How does an antibody grip a surface where charged side chains, aromatic rings and exposed loop backbone lie side by side? This site on a DM13 domain-containing protein from Hymenobacter poses that problem: covering its nonpolar patches also takes water away from polar groups, which then need new partners. All structures and binding changes here come from a computational model, and none is measured.

Target: MPQLLKYLPLLGLLAAGSTACSSHDDAADPQPAAVTDPATLTTLKTGSVVAQGGTSSKGTLLVARNAAGKELVRLNPDFMTEFHTGSVAIYLARSADQIRVQRAANPANVLKVGVITQNGLQDLVYEGSHAGFTHVVLYCEAAQYNFGAAELK

Starting antibody Fv: VH: EVKLVESGGGLVKPGGSLKLSCAASGFTFSLSAFSWVRQTPEKRLEWVVSILSLGGKIYLDSVKGRFTVSRDNARNILYLQMTSLRSEDTAMYFCARLLYIKEDNVLVMDVWGAGTSVTVSS VL: DVLMTQTPLSLPVSLGDQASISCRSSQTLEDEDGGLWLDWFLQKPGQSPKLLIYKGSNRFSGVPDRFSGSGSGTDFTLKISRVEAEDLGVYYCFQSADIPRTFGGGTKLEIK

Here is the predicted structure of the unmutated complex.
Amino acid sequence: MPQLLKYLPLLGLLAAGSTACSSHDDAADPQPAAVTDPATLTTLKTGSVVAQGGTSSKGTLLVARNAAGKELVRLNPDFMTEFHTGSVAIYLARSADQIRVQRAANPANVLKVGVITQNGLQDLVYEGSHAGFTHVVLYCEAAQYNFGAAELK
Amino acid sequence: EVKLVESGGGLVKPGGSLKLSCAASGFTFSLSAFSWVRQTPEKRLEWVVSILSLGGKIYLDSVKGRFTVSRDNARNILYLQMTSLRSEDTAMYFCARLLYIKEDNVLVMDVWGAGTSVTVSS
Amino acid sequence: DVLMTQTPLSLPVSLGDQASISCRSSQTLEDEDGGLWLDWFLQKPGQSPKLLIYKGSNRFSGVPDRFSGSGSGTDFTLKISRVEAEDLGVYYCFQSADIPRTFGGGTKLEIK
Repeated sequence: MPQLLKYLPLLGLLAAGSTACSSHDDAADPQPAAVTDPATLTTLKTGSVVAQGGTSSKGTLLVARNAAGKELVRLNPDFMTEFHTGSVAIYLARSADQIRVQRAANPANVLKVGVITQNGLQDLVYEGSHAGFTHVVLYCEAAQYNFGAAELK
Repeated sequence: EVKLVESGGGLVKPGGSLKLSCAASGFTFSLSAFSWVRQTPEKRLEWVVSILSLGGKIYLDSVKGRFTVSRDNARNILYLQMTSLRSEDTAMYFCARLLYIKEDNVLVMDVWGAGTSVTVSS
Repeated sequence: DVLMTQTPLSLPVSLGDQASISCRSSQTLEDEDGGLWLDWFLQKPGQSPKLLIYKGSNRFSGVPDRFSGSGSGTDFTLKISRVEAEDLGVYYCFQSADIPRTFGGGTKLEIK
């Protein structure tokens, strides 16, 4: 059985196209999964958002593994960033430097975890591992600019 | 009608200061992003700074530390505070709205003011 | 910084001619999804710049279809299929792929 058939209902929920800092209609990007409840997560790393570029970005997040063994980034209820200039991509990265610069130097320097359009509690399940990454970075594609970063500890 | 009107330009000696204003009307200012762009006497255009709706700011390196962009959302005015002015800062200064085009995921400078002139000369 | 080089610096034409303006960047303006982060502006005498083309090839609202943009990577072209008097002025390319954002040096379209 191809793995694709197991994901058809989820793919049917994905909206077409990627959107930058304004909406969450994303067909090609990772998207948030439902929040895991009860809290069955194994916490791997934590971080606090430091705003970049004078944005109002703040709050806390963690990297965790769910019961299925997949990794995710949880944005905690105190998490906030700017959405009036579009959606925000969430990256794992090897530094807090501009995502565009890190990605251009080597695509392996960054891993896109998901795209968000709202603040607060969300889980972003991704393929791969946080190993080798030191930061979670908030990035607006339309502005080509970081909105904030959290060092993983 | 979307409209931007710059003011506050003038003649100033090197090392001096000016504060430029950009009065906006015809759209929701508090939800918008903006750029300042300058045009030299040689007609070269130079992007100076952008400011996002929640106050995120991205500066040209040569003006960083000398220029401060700000916005007054209550009055619909964008400002550029310039200090430590140099002869190289002599230009016509435009403010421009950054319009988000959702379908193409891009910010574009769709509306420009007429500009205000700044001359830095001893 | 991304250097933007426009050619020619001056382009004399007769009304009704086709015109072609080149813009080259020192780094690719194409993102990993194929998006082209290049815009074209026209500045008519005594006016501020006006947006013509964005993201390589998209005509902005109200721009006549005689204007077309094309290109990829580092090499971009603006074409005007039949030049009219209101098309005269200076054309600038502009990149938003990198910080600082940068403009080309301009191409003056003028009557010969």

Binder residues carry VH or VL and are numbered sequentially along each chain; unprefixed residues are the target's. Each mutant is built from and compared with the reference, the best design so far.

Q: After VL aspartate 98 to serine, does the binder hold the target more or less avidly?

A: Apparently neither; predicted binding is about the same, and the starting design remains the reference. Either side chain at this CDR-L3 position only grazes Arg100, so the charge seems to contribute little here. The pose shifts, and VH Leu52 leaves Thr85.

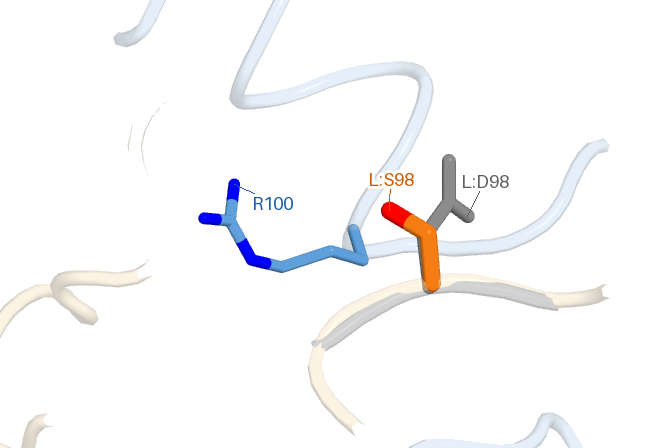
VL aspartate 98 to serine near Arg100, with the old side chain gray, the new one orange and the target blue. These views use one predicted model apiece and draw its polar contacts as dashes; the description keeps to bonds found in a majority of the models.

Q: Do VH leucine 54 to methionine and VL tryptophan 37 to arginine damage the interface?

A: No, they are predicted to benefit binding, and this mutant becomes the reference. In CDR-L1, VL Trp37 rests against Ala142, whereas arginine hydrogen-bonds to the backbone of Glu141 and Ala142 and lies against Gln144. Its guanidinium group is a natural partner for carbonyl oxygens. In CDR-H2, VH Met54 keeps leucine's contact with Glu82 and trades His84 for Phe83. The binder also resettles, gaining hydrogen bonds to His84 and Glu82. Neither substitution can take sole credit.

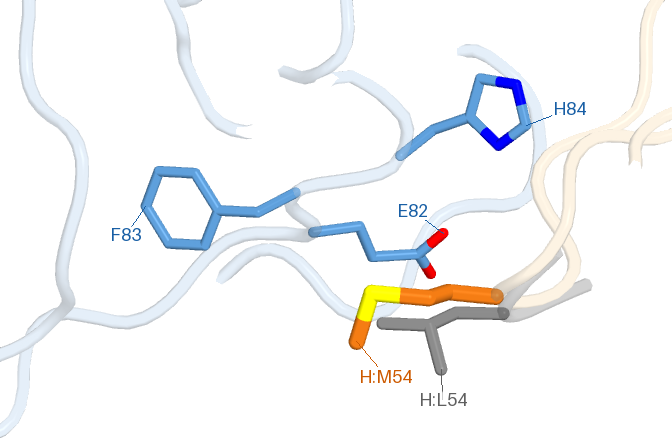
VH leucine 54 to methionine beside Glu82, Phe83 and His84.

Q: Do VH leucine 52 to phenylalanine and VL glutamate 32 to aspartate improve recognition?

A: No, modelled recognition worsens, and the reference stands. VH Leu52 nestles among His84, Tyr145 and Phe147, but phenylalanine meets Ala143 instead, perhaps because its ring fits that cluster poorly. The shorter VL Asp32 keeps the salt bridge to Arg103 while switching its hydrogen bond from Gln144 to Tyr91.

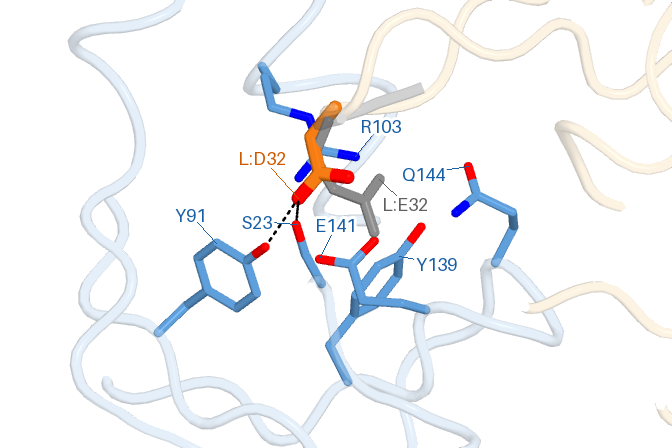
VL glutamate 32 to aspartate among Tyr91, Arg103, Glu141 and Gln144.

Q: After VH tyrosine 100 to isoleucine and VL arginine 37 to leucine, is binding tighter or weaker?

A: Weaker, the model suggests, so neither is kept. In CDR-H3, VH Tyr100 lies against Thr85 and Ala142, which isoleucine hardly reaches. VL Leu37 still meets Gln144, but its side chain cannot hydrogen-bond to the target's backbone. A new salt bridge from VL Glu32 to Lys112 apparently does not compensate.

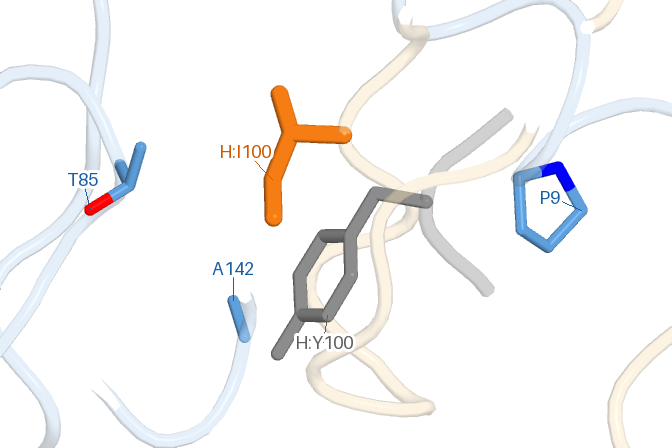
VH tyrosine 100 to isoleucine near Pro9, Thr85 and Ala142.

Q: Would VH leucine 107 to tryptophan with VL aspartate 31 to isoleucine harm the interface?

A: Yes, predicted binding suffers badly, and both are dropped. VH Leu107 fits against His84, Ala142 and Ala143, while VL Asp31 only skirts Arg100, Arg103 and Gln144. Tryptophan may be too bulky, but the mutant has no reliable pose in which to check.

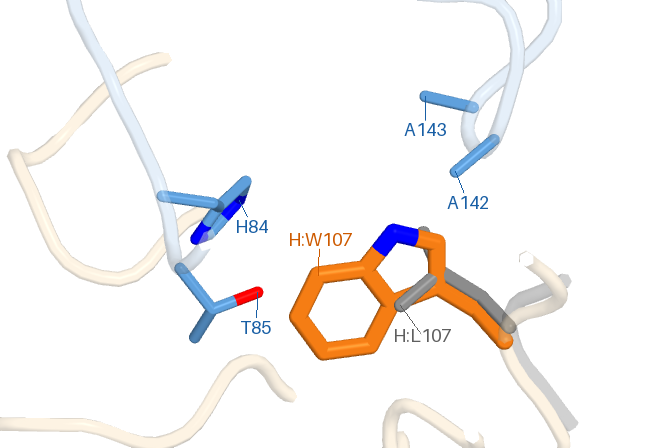
VH leucine 107 to tryptophan, with His84, Thr85, Ala142 and Ala143.

Q: Does VH leucine 107 to glycine confer improved recognition?

A: No, computed recognition is far worse, and leucine stays. Glycine removes the side chain that meets His84, Ala142 and Ala143, and the binder's placement becomes uncertain. This lone substitution suggests that leucine's nonpolar packing anchors the interface.

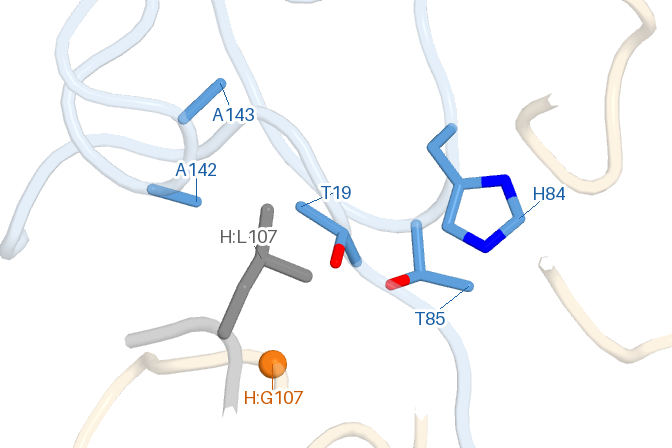
VH leucine 107 to glycine, with His84, Ala142 and Ala143.

Q: With VH methionine 54 to isoleucine and VH leucine 107 to threonine, does the antibody bind more or less avidly?

A: Much less avidly, by prediction, so the reference is unchanged. No dependable pose emerges. Threonine, smaller and more polar, probably covers Ala142 and Ala143 poorly, though a branched isoleucine beside Glu82 and Phe83 could also contribute.

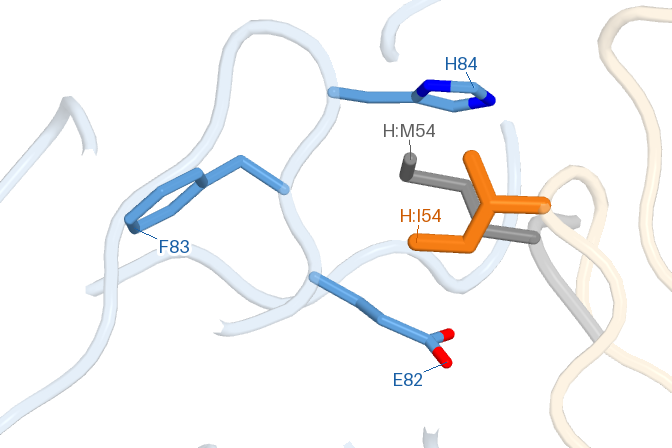
VH methionine 54 to isoleucine, with Glu82, Phe83 and His84.

Q: Is the interface damaged by VH leucine 31 to isoleucine and VL glutamate 30 to glutamine?

A: No, binding is expected to hold about level, and the reference stays. VH Leu31 in CDR-H1 has no lasting contact, and isoleucine merely brushes His84 and Thr85. VL residue 30 hydrogen-bonds to Arg100 through its own backbone, which glutamine does too.

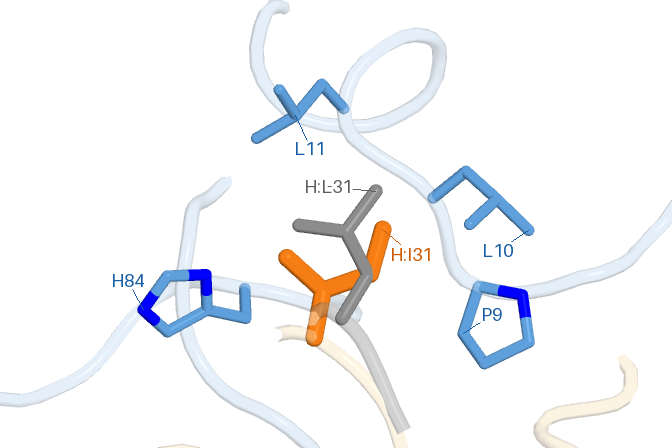
VH leucine 31 to isoleucine near Pro9, Leu10, Leu11 and His84.

Q: Do VH glycine 56 to serine and VH asparagine 105 to leucine improve recognition?

A: No, predicted recognition declines, and neither is retained. The backbone hydrogen bond from VH Gly56 to Glu82 gives way to serine's bonds with Tyr145 and the Gly53 backbone. VH residue 105 leaves Ala142 for Ser22, Ser23 and His24, and VH Leu52 loses His84. The new contacts seem worth less than the old.

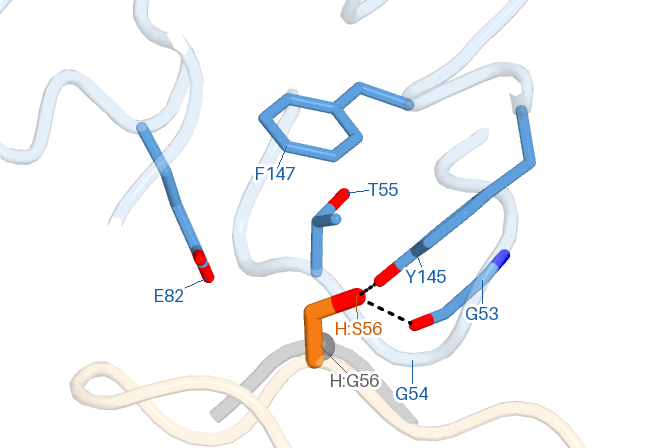
VH glycine 56 to serine among Gly53, Glu82 and Tyr145.

Q: After VH serine 53 to threonine and VH leucine 99 to glutamine, is binding stronger or weaker?

A: Neither; modelled binding looks unchanged, and the reference stands. VH residue 99 has no stable contact in either form. VH Thr53 loses serine's hydrogen bonds to His84, hinting that they are dispensable or that the shifted pose offsets them.

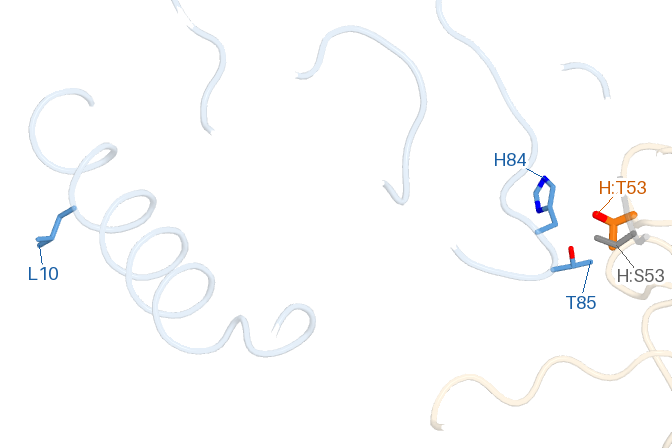
VH serine 53 to threonine near Leu10, His84 and Thr85.

Q: Can you tell whether VH leucine 31 to alanine damages the interface?

A: It is predicted to help binding, and this mutant becomes the reference. Leucine has no steady partner, and alanine only grazes His84, so the contacts do not explain the gain. Shedding unused bulk may let neighboring loops settle.

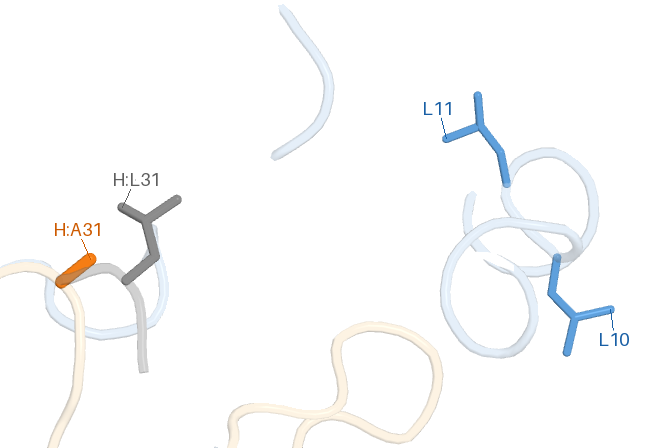
VH leucine 31 to alanine near Leu10 and Leu11.

Q: Does VL glycine 56 to alanine confer better recognition?

A: No, computed recognition worsens, so glycine stays. Neither residue at this CDR-L2 position makes lasting contact with the target. The cause may lie within the antibody, since glycine allows backbone angles and tight spaces that alanine does not.

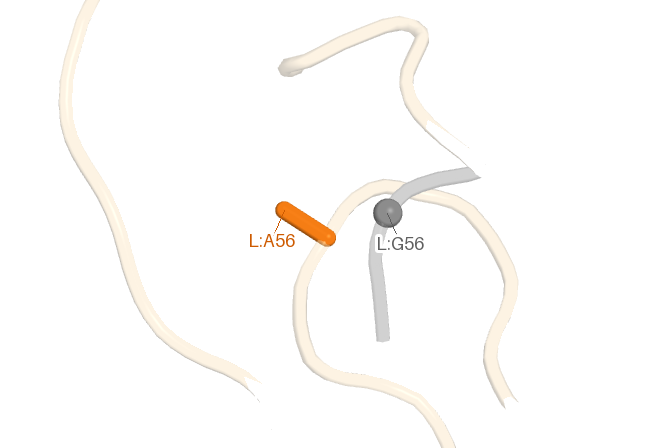
VL glycine 56 to alanine, with no target residue close enough to draw.

Q: After VL arginine 37 to asparagine, does the binder hold on more or less avidly?

A: Far less avidly, the model predicts, and arginine is kept. Asparagine loses both the hydrogen bonds to the Glu141 and Ala142 backbone and the contact with Gln144. As the pose moves, VH Lys57 also parts from Gly53. Asparagine can donate hydrogen bonds but probably lacks the reach.

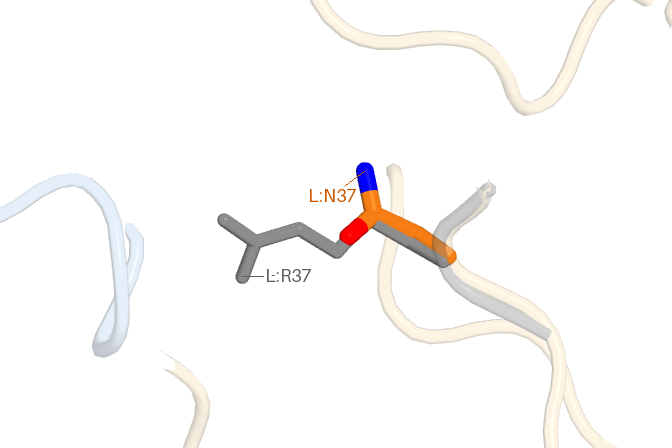
VL arginine 37 to asparagine, with no target residue within drawing range.

Q: Would VH aspartate 104 to tyrosine and VL arginine 101 to tyrosine impair the interface?

A: No, predicted binding improves, and both enter the reference. VH residue 104 has no steady contact before or after, and VL Tyr101 preserves arginine's hydrogen bond to the Ala143 backbone. Elsewhere, VH Lys57 gains a backbone bond with Gly54 and VL Glu32 engages Tyr139, although some packing on Tyr145 and Ala142 is lost. The benefit may be indirect and cannot be assigned to either substitution.

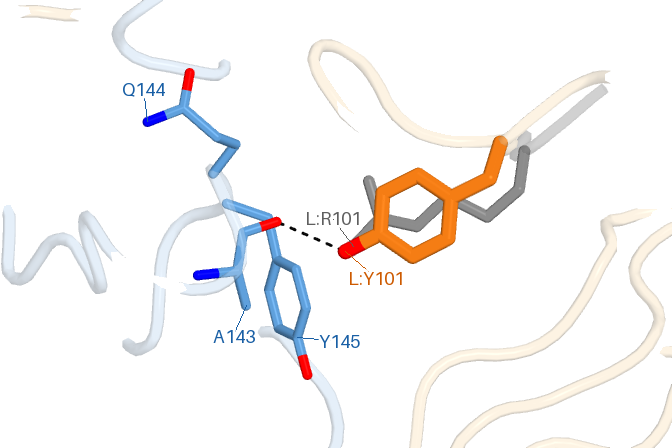
VL arginine 101 to tyrosine beside Ala143, Gln144 and Tyr145.

Q: Is recognition improved by VH glycine 56 to histidine and VL arginine 37 to lysine?

A: No, modelled recognition falls sharply, and both are discarded. Without a trustworthy pose, reasons are tentative. Histidine may crowd the backbone's approach to Glu82, while lysine keeps the charge but may not span the Glu141 and Ala142 carbonyls as arginine does.

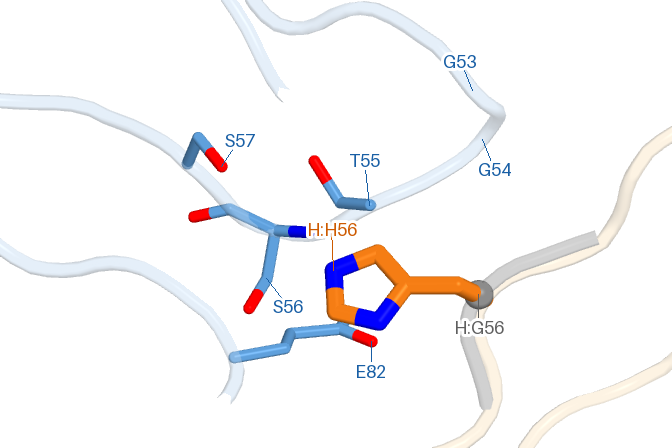
VH glycine 56 to histidine, overlaid on the reference pose near Gly53, Gly54 and Glu82.

Q: After VL aspartate 31 to serine and VL serine 96 to threonine, is binding tighter or looser?

A: Much looser, by prediction, so the reference stands. Both positions touch the target only lightly before and after, VL 31 near Gln144 and VL 96 near Ala143 and Gln144. The cost may come from rearranging CDR-L1, where VL Glu30 loses its backbone bond to Arg100 and VL Glu32 its salt bridge to Arg103.

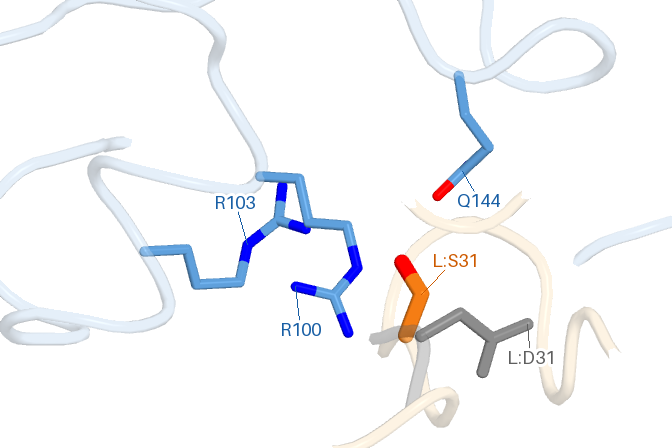
VL aspartate 31 to serine near Arg100, Arg103 and Gln144.

Q: Which design is best overall?

A: It is the one carrying VH Ala31, VH Met54, VH Tyr104, VL Arg37 and VL Tyr101. Its interface is confidently modelled, and its predicted binding is far better than the starting design's.

Its sequence: VH: EVKLVESGGGLVKPGGSLKLSCAASGFTFSASAFSWVRQTPEKRLEWVVSILSMGGKIYLDSVKGRFTVSRDNARNILYLQMTSLRSEDTAMYFCARLLYIKEYNVLVMDVWGAGTSVTVSS VL: DVLMTQTPLSLPVSLGDQASISCRSSQTLEDEDGGLRLDWFLQKPGQSPKLLIYKGSNRFSGVPDRFSGSGSGTDFTLKISRVEAEDLGVYYCFQSADIPYTFGGGTKLEIK

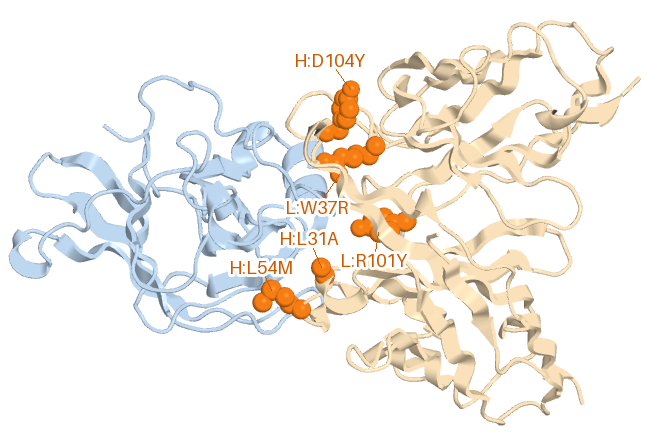
The final complex, with the target pale blue, the binder pale orange and the substituted side chains as orange spheres.

Q: What does this target want from a binder?

A: The predictions most clearly favor two anchors on the stretch from Glu141 to Gln144: arginine at VL 37, a long hydrogen-bond donor to the backbone, and leucine at VH 107, a midsized nonpolar side chain against Ala143. Paired substitutions give weaker support to leucine at VH 52 against His84 and Phe147, methionine at VH 54, glycine at VH 56, tyrosines at VH 100 and VL 101, and glutamate at VL 32 facing Arg103.

Away from the main contacts, they favor small residues, alanine at VH 31 and glycine at VL 56. They argue against shortening either anchor, adding bulk at VH 52, VH 56 or VH 107, and disturbing the hold of CDR-L1 on Arg100 and Arg103.